Recognition of a bacterial Fe-S oxidoreductase by a designed nanobody

The target was a bacterial Fe-S oxidoreductase, or possibly one domain of it: MGKTEIHFPGLDQLFEVYADLERQVAELKRGAGIECLRRCTFCCATSKFVEASIFEMLPLSLHFWEEGRGQETLEKLEGIHPDAPCILLNPNVPDELSGGCSYYRFRPLVCRLFGFSATVDTNGKPSIALCAPLKELDSGVSERVNKKIRKDLSFPLMTDFSRKVAMIHPPLGEEKYPINIALWEALELVRQKIHFSKTGRRKT

The starting design was a nanobody of 115 residues: QVQLVESGGGLVQAGGSLRLSCAASGFPVSTRSMAWYRQAPGKEREWVAAILFYTGSTKYADSVKGRFTISRDNAKNTVYLQMNSLKPEDTAVYYCYVLGRNGYWGQGTQVTVSA

Modelled complex:
């Protein structure tokens, strides 16, 4: 694995944040009696409005370079229209993966929280933002979930998790970009690190 | 408030050169990845070049590689597109764009390359 010599500080912490997020999402789903529809592709299909930091895209970028696909992926990303769907979306992906994501285990925060995110207003009142498929299946689901999270059901906040990621690596973790752009920057960053690692003389 | 103002367009004969400027305000250009797009009459807007903020890496569409150079001057908070060896097919409105979550388009500057 040619990329095992290249690493970035904080990636273990990032996966700890992901594990905590997945745990909180699971608790919310269980407590609210909601589940994603089987084989739903909605999250991936709307990914052009889904954002991630460059830091969140580093694990996938390392994986691409490790597989020898880094350059190929960079070329596919060249000229990304701002509205382009996520390049990882593949409508023909086997249904064993949720949605059409070819690299599901490397999903950034937003892809893990989509459809189960809550916001908190200035008075501290939470409101759930369920995805459209869940709301179409059960028109009263948002109000029932809101009653529970306003009483005593735990819920994850995207802003809390975004802050946790930013604290791990502020320069790369604070700003959010459309997912294809974040991936593009992350791939180039890994490419540069490979170059400097081979020369061993100049670090930036 | 974010604002992008392009300038430097005009009429030039084939083989000539122009330099486009994109003066940014409301954010430091060193903190955002920037791109140039262009739109010819009757065509969709297409990407031309990008400069990535963290790495400084530059990327170009195949149709302009070797002829165009994107750069930035952080002190002037400005992004440039140096266009050399211009061809009639480079005729378009050129737009500066801030890549990212709150992306912004400039108003565009016309480049016309006569045969």
């Amino acid at each position: 694995m040619g990329k095992t010599e290249i690493h970035f500080p904080g990636l273990d912490q990032l996966f700890e944040v992901y594990a905590d997020l997945e745990r909180q999402v699971a608790e919310l789903k269980r407590g609210a009696g909601i589940e994603c529809l089987r084989r739903c592709t909605f999250c991936c299909a709307t990914s052009k409005f889904v954002e991630a930091s460059i830091f969140e895209m580093l694990p996938l970028s390392l994986h691409f370079w490790e597989e020898g696909r880094g350059q190929e992926t960079l070329e596919k990303l060249e000229g990304i229209h701002p509205d382009a769907p996520c390049i990882l979306l593949n409508p023909n992906v086997p249904d064993e993966l949720s949605g059409g994501c070819s690299y599901y285990r490397f999903r950034p925060l937003v892809c893990r929280l989509f459809g189960f995110s809550a916001t908190v207003d200035t008075n501290g009142k939470p409101s759930i933002a369920l995805c459209a498929p869940l709301k179409e299946l059960d028109s009263g689901v948002s109000e029932r979930v809101n009653k529970k999270i306003r009483k005593d059901l735990s819920f994850p906040l995207m802003t809390d998790f975004s802050r946790k990621v930013a604290m791990i690596h502020p320069p790369l973790g604070e700003e959010k970009y459309p997912i294809n752009i974040a991936l593009w920057e992350a791939l180039e960053l890994v490419r540069q690190k490979i170059h400097f690692s081979k020369t061993g003389r100049r670090k930036t | 408030q974010v604002q992008l103002v392009e300038s430097g367009g005009g009429l030039v004969q084939a083989g000539g050169s122009l330099r486009l400027s994109c003066a940014a305000s409301g954010f430091p250009v060193s903190t955002r990845s920037m791109a140039w797009y262009r739109q010819a009459p009757g065509k969709e807007r297409e990407w031309v070049a990008a400069i990535l903020f963290y790495t400084g890496s530059t990327k170009y569409a195949d149709s302009v590689k070797g002829r165009f150079t994107i750069s930035r001057d952080n002190a002037k908070n400005t992004v440039y597109l140096q266009m050399n060896s211009l061809k009639p097919e480079d005729t378009a409105v050129y737009y500066c764009y801030v890549l990212g979550r709150n992306g912004y388009w400039g108003q565009g500057t016309q480049v016309t390359v006569s045969a």

The site centered on a target helix bearing Ile181, Trp184, Glu185, Glu188 and Leu189, beside a loop carrying Leu172 and Tyr177. The nanobody met it mainly through its second binding loop, CDR2. All structures and effects on binding described here were computed, not measured. Both chains are numbered sequentially, without an antibody scheme, and all substitutions were in the nanobody.

The first step combined Leu52Phe and Phe53Pro in CDR2. The leucine had rested on target Trp184 and Glu185, the phenylalanine on target Ile54 and Tyr177. Predicted binding was reduced. No reliable pose emerged, and the two effects could not be separated.

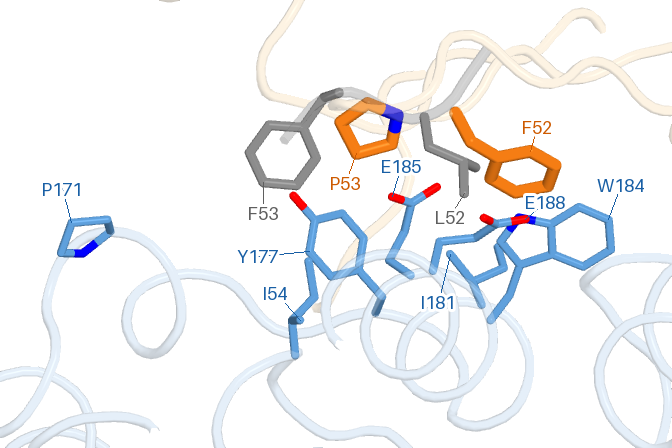
Leu52Phe and Phe53Pro are shown with old side chains in gray, new ones in orange, and target residues, including Tyr177 and Trp184, in blue. In every panel, a dashed line is a polar contact in that particular model; a bond that most other predictions lack is treated as absent in the text.

Tyr54Val replaced a CDR2 ring lying against target Leu172 and Leu189. Predicted binding was greatly improved, and this became the working design. Valine kept both contacts, packed against target Glu185 and hydrogen-bonded to it through the backbone. Nanobody Thr31 gained a backbone hydrogen bond to target Tyr177, while nanobody Arg101 left target Lys176. The smaller hydrophobic group probably let the loop settle closer to the helix.

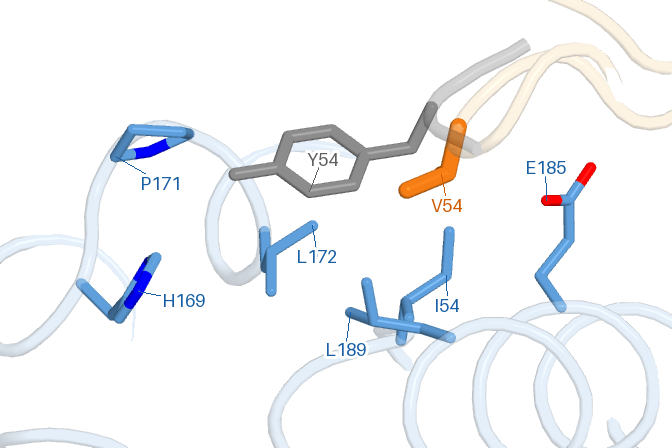
Tyr54Val is shown with target Leu172, Glu185 and Leu189.

Leu52Tyr and Thr55Tyr came next. The leucine had covered target Trp184, Glu185 and Glu188, and the threonine target Glu188, Leu189 and Gln192. The variant was predicted to bind far more weakly and could not be placed with confidence. Two added rings may have crowded the helix.

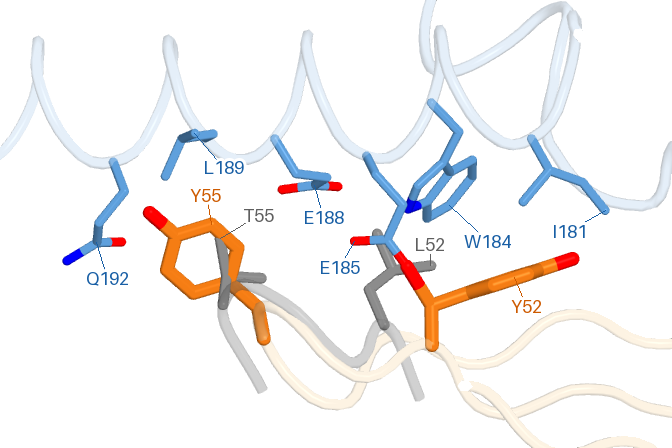
Leu52Tyr and Thr55Tyr appear beside target Trp184, Glu188 and Gln192.

Leu52Ser removed the same leucine, while Ser57Asp replaced a CDR2 hydrogen-bond partner of target Glu188 and Gln192. The pair was predicted to be strongly deleterious. Its pose was uncertain, but lost nonpolar surface and repulsion from Glu188 were both plausible causes.

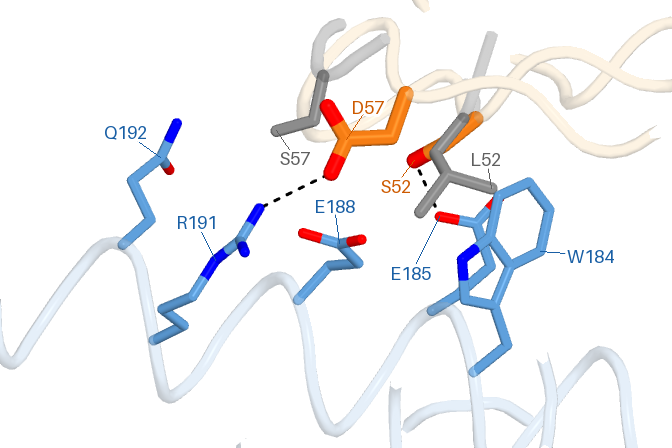
Leu52Ser and Ser57Asp are drawn with target Trp184, Glu188 and Gln192.

Phe53Lys and Val54Phe altered two residues that both packed against target Glu185 and formed backbone hydrogen bonds to it. Predicted binding was sharply reduced, with no dependable pose. Lysine may have suited its partly nonpolar surroundings poorly, and position 54 had regained a bulky ring.

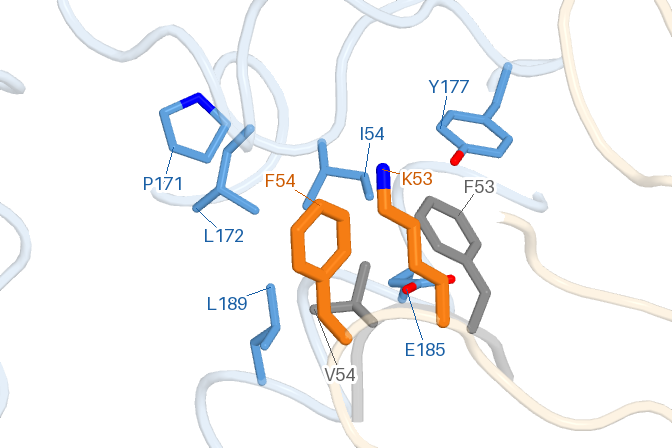
Phe53Lys and Val54Phe are shown near target Ile54, Leu172 and Glu185.

Leu52Phe was then paired with Lys59Arg, also in CDR2. Both old residues had touched target Trp184, and the lysine had formed a salt bridge with target Glu188 close to the like-charged target Arg191. Much weaker binding was predicted. No trustworthy contacts were available to explain it, although both side chains had grown.

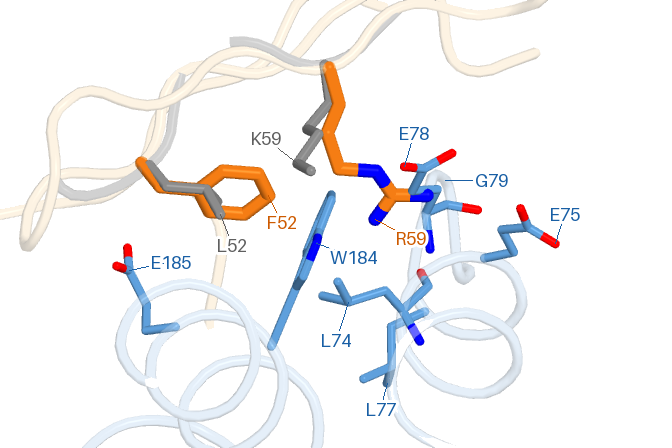
Leu52Phe and Lys59Arg are overlaid on the earlier pose near target Glu78 and Trp184.

Arg32Lys in CDR1 and Arg101Tyr in CDR3 replaced arginines that had formed salt bridges with target Glu175 and Glu51, respectively. Predicted binding was improved, and both were carried forward. Lysine only grazed target Glu175 and Tyr177, tyrosine retained a contact with target Pro178, and nanobody Leu99 reached target Trp184. The added packing may have helped, but the contacts did not clearly explain the gain.

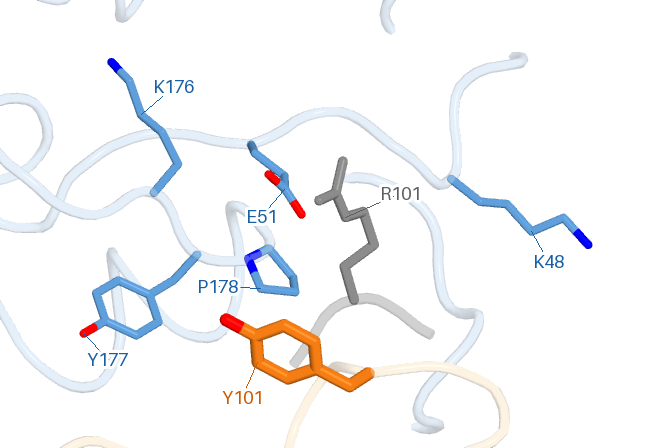
Arg101Tyr appears with target Glu51 and Pro178.

The following step joined Lys59Tyr to Leu99Phe, Gly100Lys and Tyr101Arg in CDR3. The lysine had engaged target Trp184 and Glu188, the leucine target Ile181 and Trp184, and the tyrosine target Pro178; the glycine had made little contact. This variant was predicted to bind more tightly and became the working design.

Its Tyr59 lay against target Glu78, Trp184 and Glu188, hydrogen-bonding to the last. Its Phe99 rested on target Ile181, Lys100 merely brushed target Pro178, and Arg101 recovered the salt bridge with target Glu51. Nanobody Lys32 and Ser33 gained packing on target Tyr177 and Ile181, respectively. Tyrosine plausibly helped by removing a positive charge near target Arg191, but no substitution could be credited alone.

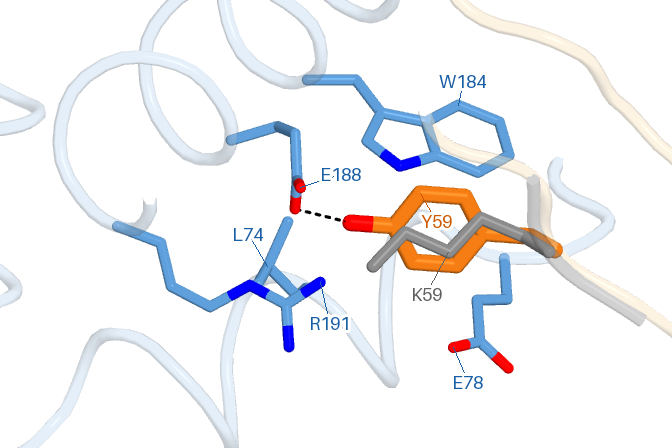
Lys59Tyr is drawn among target Glu78, Trp184, Glu188 and Arg191.

Leu52Asn and Phe99Val changed the leucine over target Trp184 and the ring on target Ile181. Predicted binding was greatly reduced. The pose was unresolved, though both substitutions presumably withdrew hydrophobic surface from the helix.

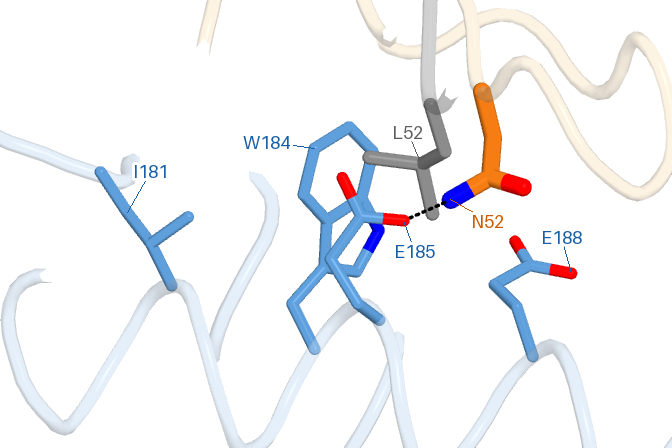
Leu52Asn is shown with target Trp184, Glu185 and Glu188.

Phe53Lys, Val54Tyr, Tyr59Phe and Tyr97Val were introduced together. The first two positions had flanked target Glu185, the third had bonded to target Glu188, and the fourth, in CDR3, had touched target Pro82. The set was predicted to be highly deleterious and gave no credible pose. Renewed bulk at position 54 and the missing hydroxyl at 59 were among several possible causes.

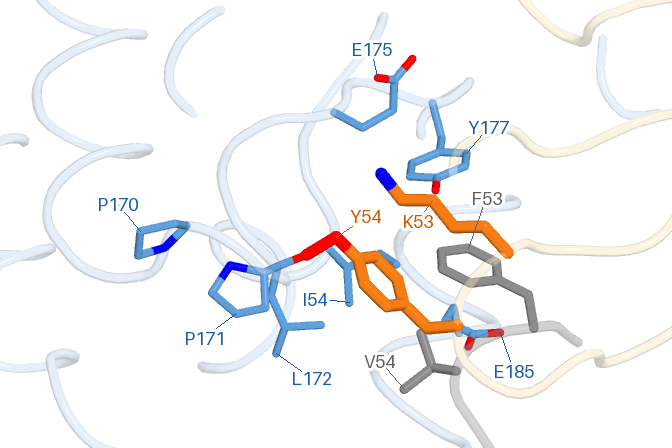
Phe53Lys and Val54Tyr appear near target Leu172, Tyr177 and Glu185.

Ala50Trp, Val54Tyr, Ser57Glu and Tyr59Phe all fell in CDR2. The alanine had touched target Trp184, the valine target Leu172 and Leu189, and the serine and tyrosine had hydrogen-bonded to target Glu188. Binding was predicted to be far weaker. Without a secure pose, crowding and repulsion between glutamates remained conjectures.

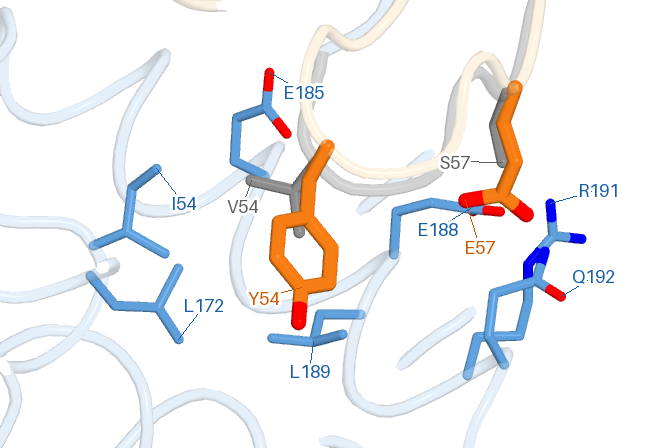
Val54Tyr and Ser57Glu are overlaid on the earlier pose beside target Leu172 and Glu188.

Ala50Leu, Phe53Thr, Tyr97His and Arg101Lys replaced partners of target Trp184, Tyr177, Pro82 and Glu51, respectively. Predicted binding was markedly reduced. Those contacts survived, but threonine lacked the ring's packing on target Ile54 and Glu185, and the Glu51 salt bridge gave way to a backbone hydrogen bond. CDR1 also lost packing. These losses apparently outweighed new contacts made by nanobody Trp47 and Phe99.

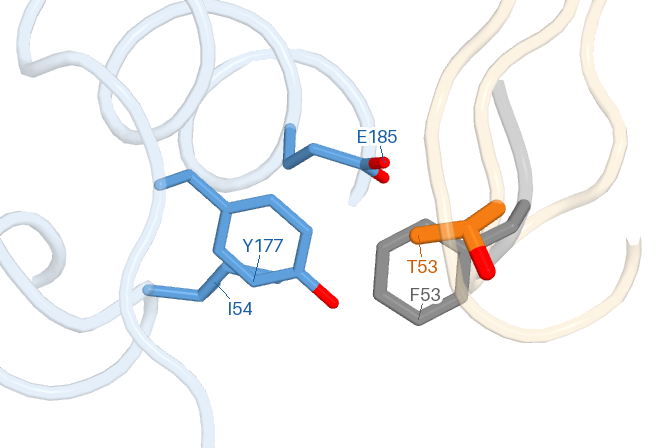
Phe53Thr is drawn with target Ile54, Tyr177 and Glu185.

Thr31Val changed the CDR1 residue with a backbone hydrogen bond to target Tyr177, and Leu52Lys the leucine spanning target Trp184, Glu185 and Glu188. The combination was predicted to bind much more weakly, and its placement was uncertain. Nearby glutamates may not have repaid the cost of burying a charge.

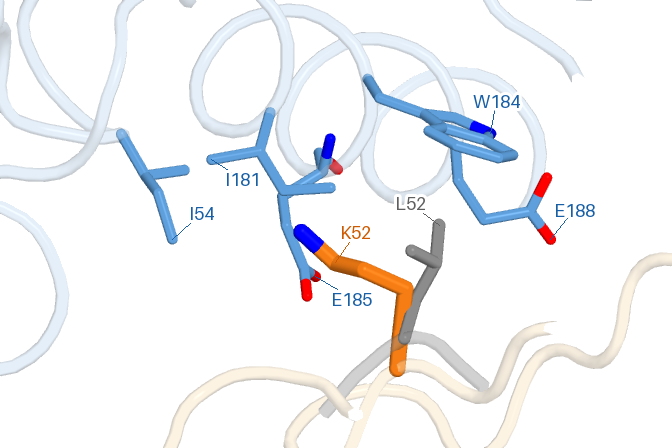
Leu52Lys is overlaid on the earlier pose with target Trp184, Glu185 and Glu188.

Leu52Ile alone exchanged that helix-facing leucine for its isomer. Predicted binding was greatly reduced. Isoleucine touched the same target residues, but nanobody Ser33, Val54 and Thr55 lost their packing on target Ile181, Leu172 and Leu189, respectively. Branching nearer the backbone probably displaced its neighbors, suggesting that shape mattered here as well as hydrophobicity.

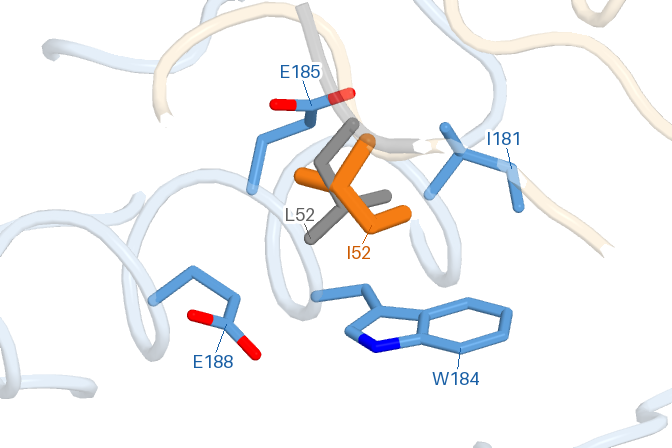
Leu52Ile appears beside target Ile181, Trp184, Glu185 and Glu188.

Lys32Asn accompanied Ala50Val. In the working design, the lysine formed a salt bridge with target Glu175 and lay on target Tyr177, while the alanine touched target Trp184. Predicted binding was essentially unchanged, and neither was retained. Asparagine only skimmed Tyr177, valine kept Trp184, and nanobody Asn102 met target Phe49. The salt bridge was perhaps dispensable, or its loss was offset.

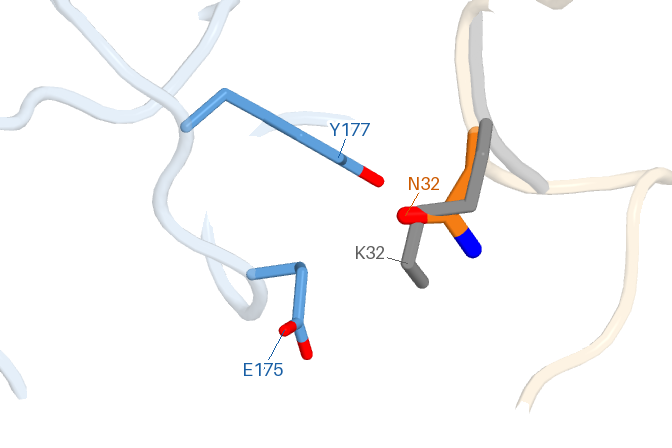
Lys32Asn is shown with target Glu175 and Tyr177.

Phe53Pro and Tyr59Lys removed two rings, one from target Ile54, Tyr177 and Glu185, the other from target Glu78, Trp184 and Glu188. They were predicted to be strongly deleterious together. Lysine restored the Glu188 salt bridge, but proline kept only Tyr177 and, lacking an amide hydrogen, could not donate a backbone bond to Glu185. New hydrogen bonds from nanobody Thr55 to that glutamate seemed insufficient compensation.

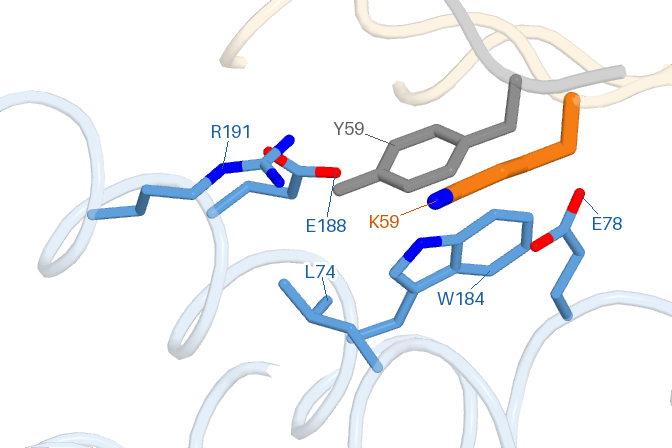
Tyr59Lys is drawn near target Trp184, Glu188 and Arg191.

Phe53Arg by itself replaced the ring lying against target Ile54, Tyr177 and Glu185. The variant was predicted to bind more weakly. Arginine packed against and hydrogen-bonded to Tyr177 and kept the backbone bond to Glu185, but it lost Ile54, and CDR1 packing loosened. An extra polar bond apparently could not replace the ring's fit.

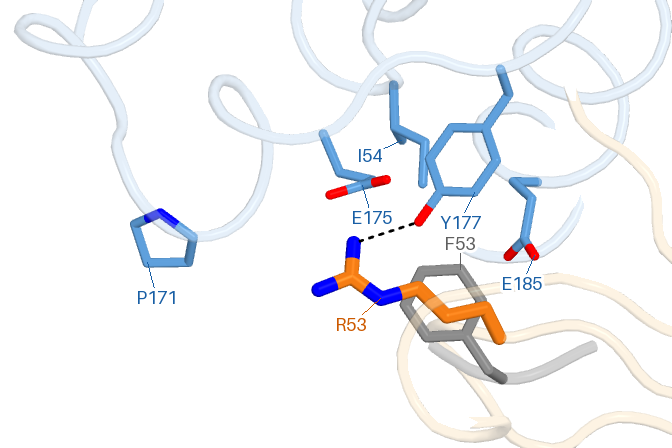
Phe53Arg appears with target Ile54, Tyr177 and Glu185.

Phe99Tyr added a hydroxyl to the CDR3 ring on target Ile181. It was predicted to be roughly neutral and was not adopted. Tyrosine made the same contact, suggesting that the hydroxyl added little.

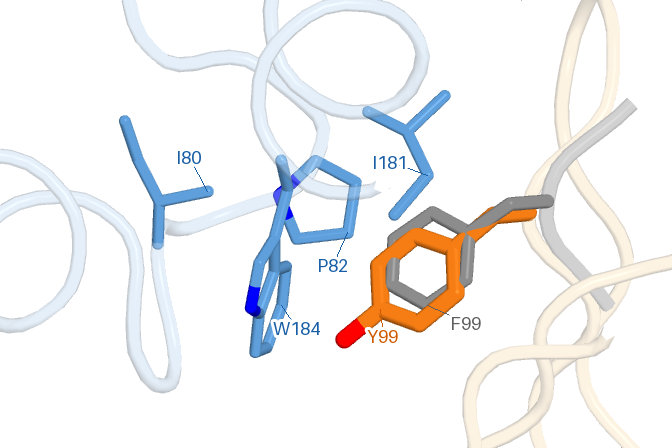
Phe99Tyr is shown beside target Pro82, Ile181 and Trp184.

The best design overall carried Arg32Lys, Tyr54Val, Lys59Tyr, Leu99Phe and Gly100Lys. It had a confidently modeled interface and was predicted to bind far more tightly than the starting nanobody: QVQLVESGGGLVQAGGSLRLSCAASGFPVSTKSMAWYRQAPGKEREWVAAILFVTGSTYYADSVKGRFTISRDNAKNTVYLQMNSLKPEDTAVYYCYVFKRNGYWGQGTQVTVSA

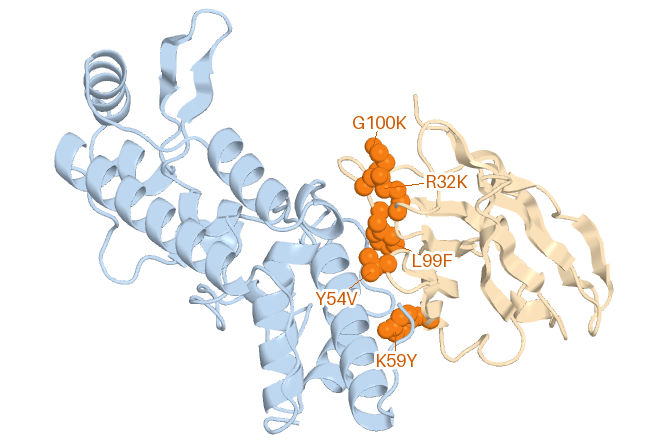
The final complex is shown with the target in pale blue, the nanobody in pale orange and the substituted side chains as orange spheres.

The predictions favored a CDR2 closely fitted to the target helix, with leucine at nanobody position 52, phenylalanine at 53 and a compact valine at 54, each supported by a single substitution. Less directly, they favored hydroxyl groups at 57 and 59 facing target Glu188. Either phenylalanine or tyrosine served at 99 against target Ile181, and nanobody positions 32 and 50 tolerated a modest joint change. The predictions argued against reshaping position 52, removing the ring at 53 or restoring one at 54. On the evidence of combined substitutions only, they also disfavored an acidic residue at 57 beside target Glu188.